# Recognition of a metallo-beta-lactamase domain by a minibinder

The target is a metallo-beta-lactamase domain-containing protein from the Microgenomates group. The site considered here is formed by helices and neighboring loops, and it mixes hydrophobic, polar and charged residues.

Target sequence: MKIISLVVGQLQTNCFLAVDQETDEALIIDSGDDAELIIQKIQDERIKPVGIVATHGHFDHCLAVLELRLAFSIPFYLHQNDLALLKRMSSSARHFLGIEVGPAPKVDRFIKAGDNLSFGKESFEVIETFGHTPGSISLYSQPNKVIFVGDTIFADGGVGRTDFSYSNEADLNKSIKKLLKLPAETLVYTGHGEETTIGEWDGKK

The starting design is a helical minibinder of 73 residues: MSEVRKEARAALERFEDAREFSVDDLKKAVLKFFKKNGLEEEAEKIVKELEENSDSEKIKAYALKQLLKAIRQ

The predicted pose of the binder on its target:
Amino acid sequence: MKIISLVVGQLQTNCFLAVDQETDEALIIDSGDDAELIIQKIQDERIKPVGIVATHGHFDHCLAVLELRLAFSIPFYLHQNDLALLKRMSSSARHFLGIEVGPAPKVDRFIKAGDNLSFGKESFEVIETFGHTPGSISLYSQPNKVIFVGDTIFADGGVGRTDFSYSNEADLNKSIKKLLKLPAETLVYTGHGEETTIGEWDGKK
Amino acid sequence: MSEVRKEARAALERFEDAREFSVDDLKKAVLKFFKKNGLEEEAEKIVKELEENSDSEKIKAYALKQLLKAIRQ
């Protein structure tokens, strides 16, 4: 598996292209903004996107989904517990950034714990890591020893915010316990900032 | 004045709601939108750009980008 990272939007969200190197099929993870930049990278690398997934429904992880979904004619995946957040995307972007954006994208498939997202010969297992949002998920590949955690944990030992009315600190703590059961060498890709490992994060908390 | 913005948003929502559409359907809708709104010079530039592209994803991306620019004005 090849992982390409792009920093997108005013909130500097990590957008990932997870690529099966045998087929060039790819999953787009957290296309938060800058659809033109993402499309250009896809074309430069000659990769074939087959789906879009958001780790959670915050606007800074979803602003480019509509453009990418329509441009590539590919499905968008989200946990159903974040549908309400997704539907507020336009008002959230206006409130936090003062910008007008397009309407919220349609969700082609709701995903849940134990589901698999396949692209070529690769796949991710969906793990529910609620707390930062009601529908936060992580994408785990055991063979590749990688996990995409959105805003659940960060490289500095930090955790996702739980001060929103829809957040839940107790759920976040349960989700972190799930992540800490993974092998220590598991490479952690975060929603913002640098990558880490499970073991390194555990040592910094 | 937000009449152009409303029409651009409505056009985008129709494509989001469509079960099926072709590159040609998107191209025609975008060009019709620009011509209807008195943006004929921009419509001609869009046609030139769309005719120079051989990649359906690039054609769709360019057309969608033009609608999104109209919303952001």

Every structure and every effect on binding described here comes from computation, not measurement. Each design adds one mutation to the working design, meaning the best so far, and is compared with it.

## Helix 4 and the binder's C-terminal end

The first mutation is Glu57Val, in binder helix 4. The glutamate has no assignable contacts, because the starting design cannot be placed reliably on the target. The mutant is predicted to bind far more tightly and becomes the working design. Val57 rests against target Ala71 and Phe72. These nonpolar side chains probably suit valine much better than a carboxylate, which is costly to remove from water.

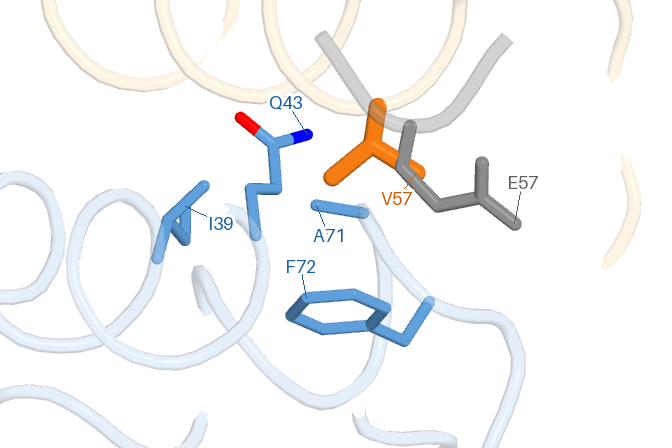
Glu57Val is shown with the old side chain in gray, the new one in orange, and target Ile39, Gln43, Ala71 and Phe72 in blue. Each close-up shows one of several predicted models, with close polar atoms joined by dashes; the text follows the consensus of the predictions, so the two can differ.

Arg72Ile, at the end of the same helix, replaces an arginine that only grazes target Glu100. Computed binding is essentially unchanged, and the mutation is not kept. Ile72 lies against target Glu100 and Val101, but binder Arg9 loses its hydrogen bond to the target Val101 backbone. Binder Arg19 and Leu64 also lose contact with target Leu70 and Glu67, respectively, so gains and losses may cancel.

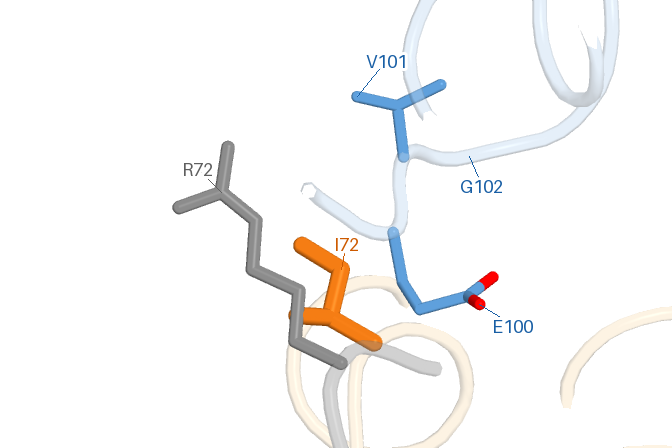
Arg72Ile is shown beside target Glu100, Val101 and Gly102.

Val57Ser puts a small hydroxyl side chain in place of the valine that meets target Ala71 and Phe72. It is predicted to be severely damaging, and valine stays. Serine still touches Phe72 and forms a hydrogen bond to the Ala71 backbone, while binder Arg19 leaves target Leu70. The polar bond apparently cannot make up for reduced hydrophobic packing.

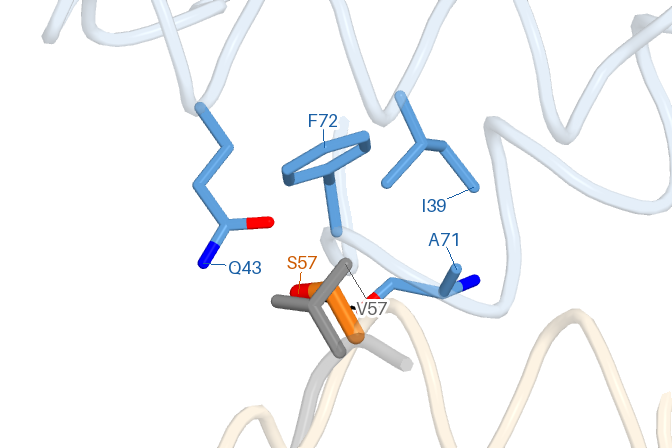
Val57Ser is shown with target Ile39, Gln43, Ala71 and Phe72.

## The target-facing sides of helices 1 and 4

In binder helix 1, Leu12Asn alters a residue that sits against target Pro103. Computed binding goes down sharply, so leucine is retained. The mutant has no dependable bound arrangement from which to read new contacts. A likely explanation is that leucine covers the nonpolar proline ring in a way that a shorter, polar amide at this position cannot.

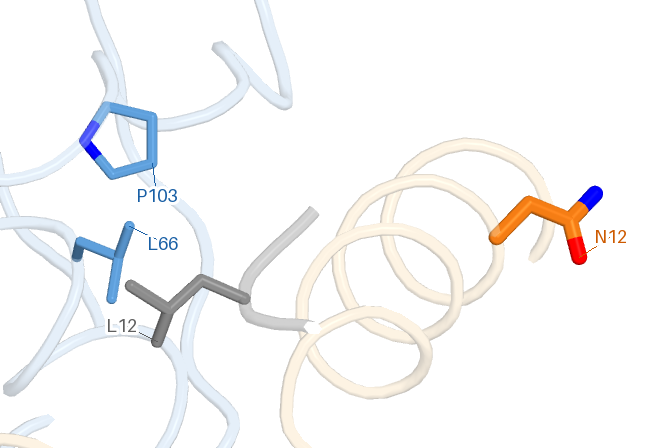
Leu12Asn is overlaid on the earlier design's pose, with target Leu66 and Pro103.

Ala61Ile enlarges a helix 4 residue that lightly touches target Ile39, Glu67 and Ala71. This design is predicted to bind more weakly and is set aside. Isoleucine makes fuller contact with Ile39 and Ala71, yet binder Arg19 no longer packs against target Arg69 and Leu70, nor binder Leu64 against target Glu67. The added bulk may wedge neighboring parts of the interface apart.

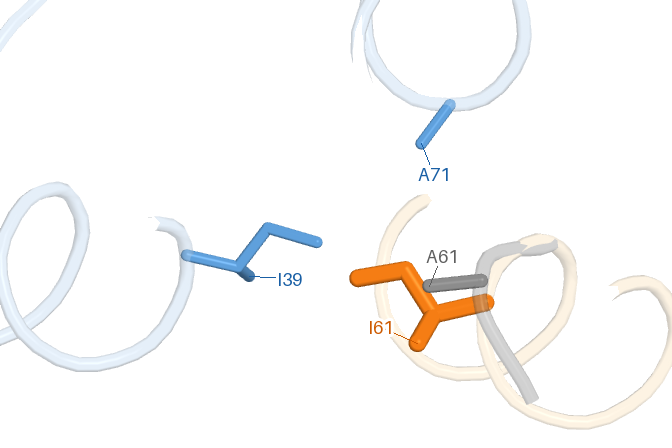
Ala61Ile is shown next to target Ile39 and Ala71.

## Helix 1 and the adjoining loop

Arg19Tyr changes a binder loop residue with mixed electrostatic surroundings. The arginine contacts target Arg69, Leu70 and Asp108 and hydrogen-bonds to the target Ile74 backbone. Its charge forms a salt bridge with Asp108 but also lies near the positive charge of Arg69. The mutation is predicted to be tolerated, without benefit, and is not adopted. Tyrosine lies against target Arg69, Ser73 and Ile74 and hydrogen-bonds to the Ser73 backbone. New packing and relief of repulsion plausibly offset the lost salt bridge.

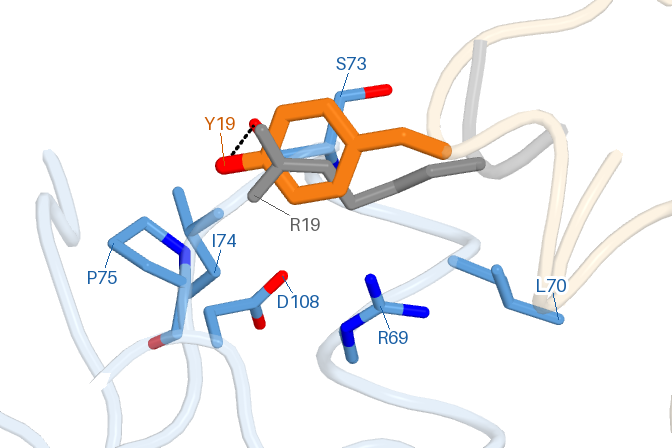
Arg19Tyr is shown among target Arg69, Leu70, Ser73, Ile74, Pro75 and Asp108.

Glu13Gln removes the charge from a helix 1 side chain that just reaches target Pro103. Predicted binding stays about level, and the working design is unchanged. Glutamine makes the same marginal contact, while binder Asp17 loses a salt bridge to target Lys106 and binder Arg19 parts from target Leu70. Charge alone seems to matter little at position 13.

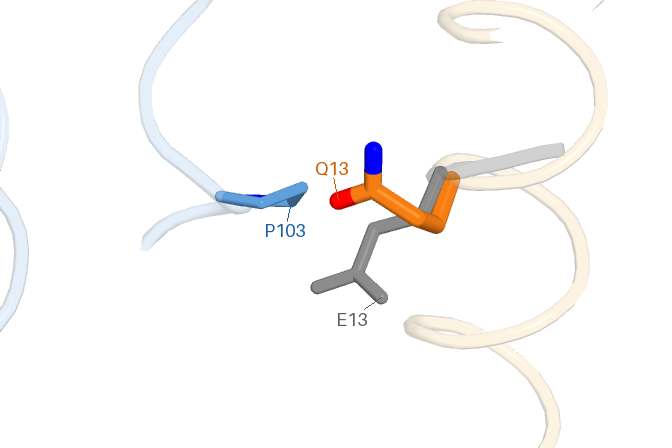
Glu13Gln is shown with target Pro103.

Glu16Gln makes the same substitution one helical turn along. Binder Glu16 contacts target Leu66, Pro105 and Lys106 and hydrogen-bonds to the Lys106 backbone. It also engages target Arg69, through a salt bridge and through a hydrogen bond involving its own backbone. The mutation is predicted to boost binding and joins the working design.

Gln16 gives up the salt bridge, keeps the other interactions and adds a hydrogen bond to the target Ala104 backbone. Unlike a carboxylate, an amide can donate hydrogen bonds to backbone carbonyls, which probably makes it the better partner for this loop. Binder Arg19 again loses contact with target Leu70, suggesting that this contact is dispensable.

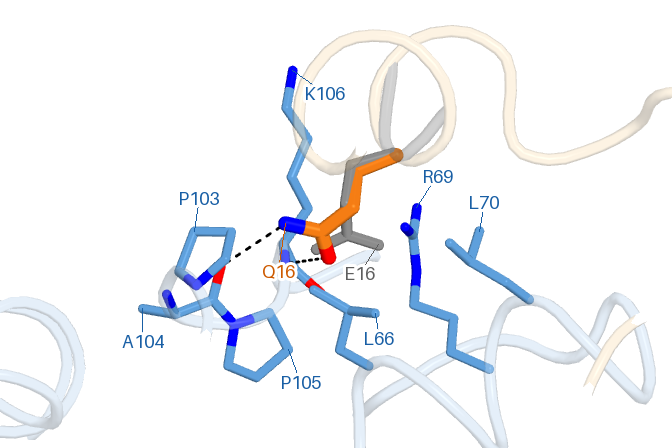
Glu16Gln is shown with target Leu66, Arg69, Leu70 and the stretch from Pro103 to Lys106.

## Helix 4 against the target helices

Lys65His replaces a binder lysine that forms a salt bridge with target Glu67. The exchange is computed to be roughly neutral, and lysine remains. Histidine only brushes target Glu36 and Glu67. The salt bridge may therefore contribute little, as is common for ion pairs that must compete with water.

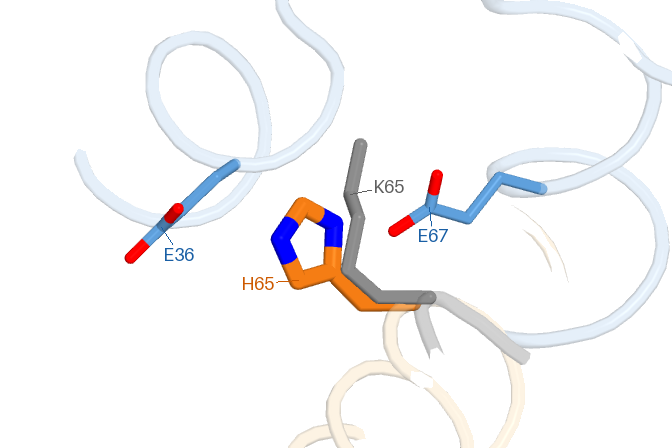
Lys65His is shown near target Glu36 and Glu67.

Val57Ile adds a carbon to the binder side chain resting on target Ala71 and Phe72. It is predicted to be tolerated but brings no clear gain, so valine is kept. Isoleucine meets the same partners. Taken with glutamate and serine, this suggests that hydrophobic character matters more here than a small difference in size.

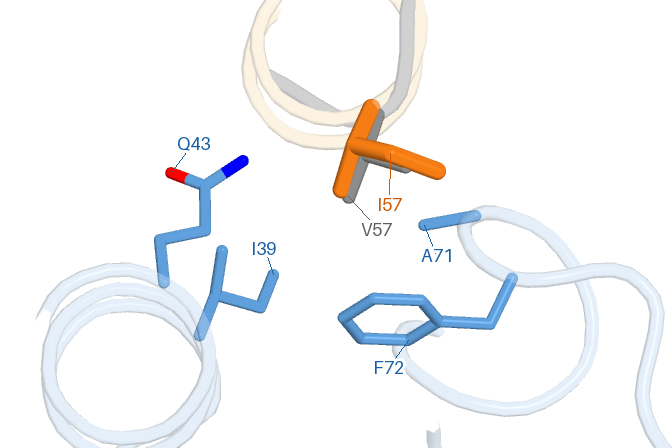
Val57Ile is shown with target Ile39, Gln43, Ala71 and Phe72.

## Helix 1 beside target Pro103

Glu13Thr introduces a short, branched side chain in place of the glutamate, which in the current working design rests against target Pro103. Computed binding hardly moves, and the mutation is dropped. Threonine makes only glancing contact with the proline, and binder Arg9 stops packing against it. Neither change appears to carry much net cost.

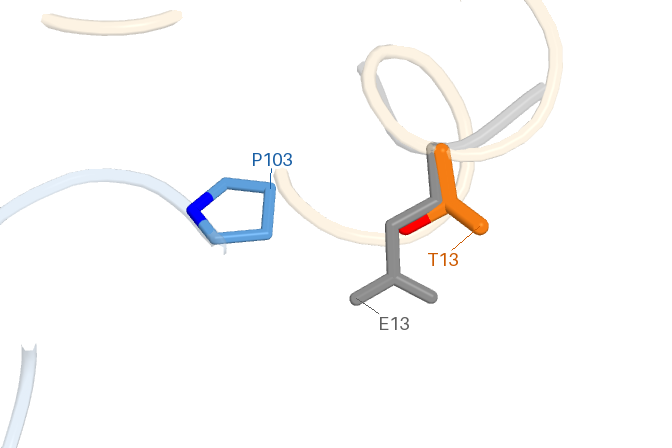
Glu13Thr is shown beside target Pro103.

Glu13Asn exchanges the same glutamate, still against target Pro103, for a short amide. This mutation is predicted to be advantageous and is carried forward. Asparagine also lies against Pro103, so the contacts do not explain the gain. Because glutamine and threonine make little difference, neither loss of charge nor shortening is a sufficient reason. The particular geometry of asparagine may matter.

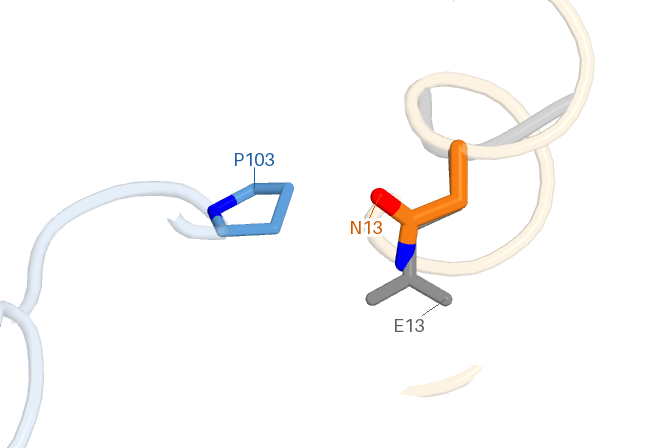
Glu13Asn is shown beside target Pro103.

## Helix 4 and the neighboring scaffold

Leu68His places a polar ring where a binder leucine contacts target Glu67. The change is computed to be unfavorable, and leucine stays. Histidine packs against target Glu67 and Gly102, hydrogen-bonding to the former and to the backbone of the latter. Binder Ile71 also gains contact with target Glu100, Val101 and Gly102. However, the binder Gln16 backbone loses its hydrogen bond to target Arg69, and binder Val57 separates from target Ala71. The new interactions may draw the binder away from more valuable packing around position 57.

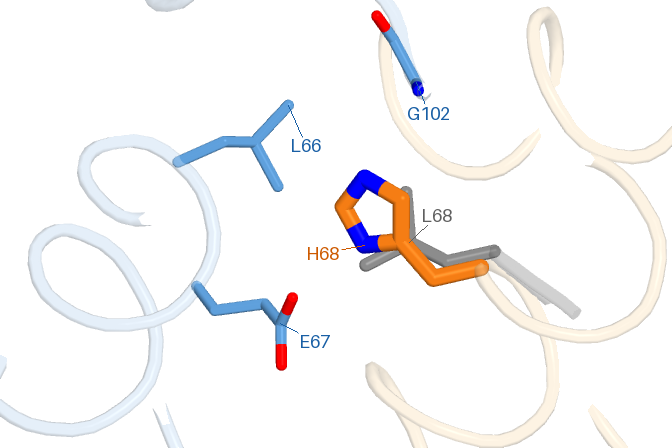
Leu68His is shown with target Leu66, Glu67 and Gly102.

Ala29Arg, in binder helix 2, changes a residue with no persistent target contact. Predicted binding is much the same, and alanine is retained. Arginine finds no lasting partner either, presumably because the position lies outside the interface.

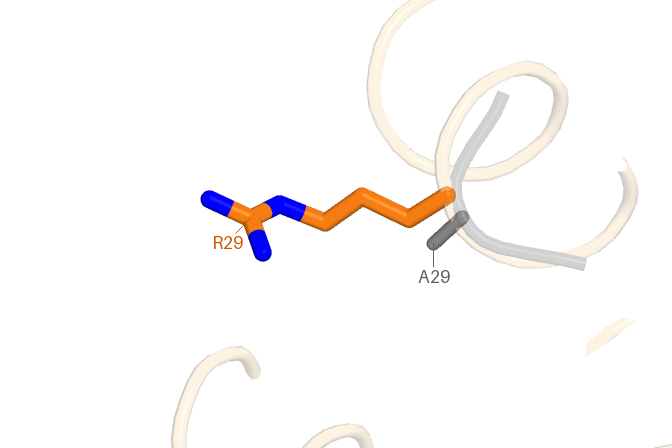
Ala29Arg is shown with no target residue near enough to be drawn.

Ala61Gly removes the binder methyl group that skims target Ile39, Glu67 and Ala71. The mutation is predicted to be tolerated, with no advantage, and is not taken up. Glycine stays in faint contact with the same residues, although the binder Gln16 backbone loses its hydrogen bond to target Arg69. Together with the isoleucine result, this suggests that position 61 chiefly needs to be small.

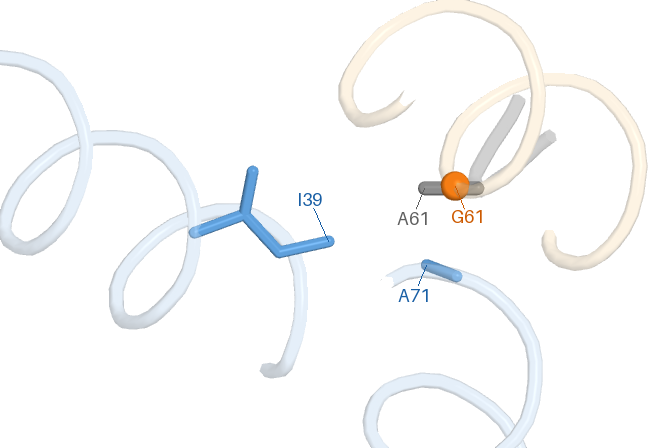
Ala61Gly is shown next to target Ile39 and Ala71.

## The interface as a whole

The best design overall combines Glu13Asn, Glu16Gln and Glu57Val. It is predicted to bind far more tightly than the starting design, and its interface is modelled with confidence.

Final sequence: MSEVRKEARAALNRFQDAREFSVDDLKKAVLKFFKKNGLEEEAEKIVKELEENSDSVKIKAYALKQLLKAIRQ

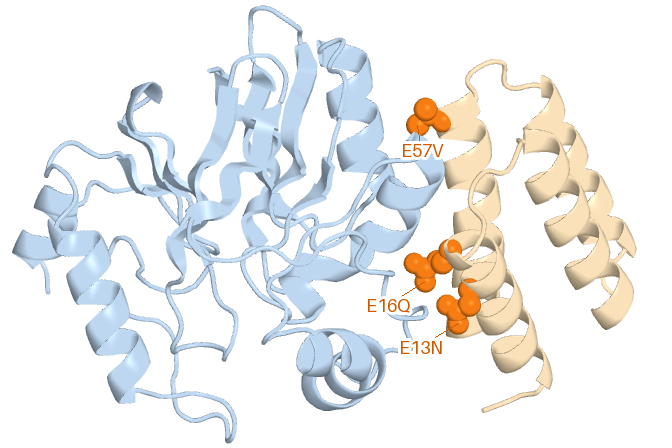
The final complex is shown with the target in pale blue, the binder in pale orange and the side chains that differ from the start as orange spheres.

On binder helix 4, the predictions favor a hydrophobic side chain, valine or isoleucine, at position 57 against target Ala71 and Phe72. They also favor a small residue at 61 and leucine over histidine at 68. Binder Lys60 and Leu64 extend the packing across target Ala71, Leu70 and Glu67, while binder Asp55 and Lys58 hydrogen-bond to target Gln43 and Gln40, respectively. These supporting residues are untested by mutation.

On binder helix 1, the predictions favor leucine at 12 and asparagine at 13 against target Pro103, with glutamine at 16 to engage the backbone of target Ala104 and Lys106. Elsewhere, binder positions 19, 29, 65 and 72 each tolerate the replacement tried.

The predictions argue against polar or charged residues at binder position 57, a polar replacement for Leu12, and added bulk at 61. They favor preserving these hydrophobic contacts and the fit between the surfaces over adding hydrogen bonds or packing that disturb them.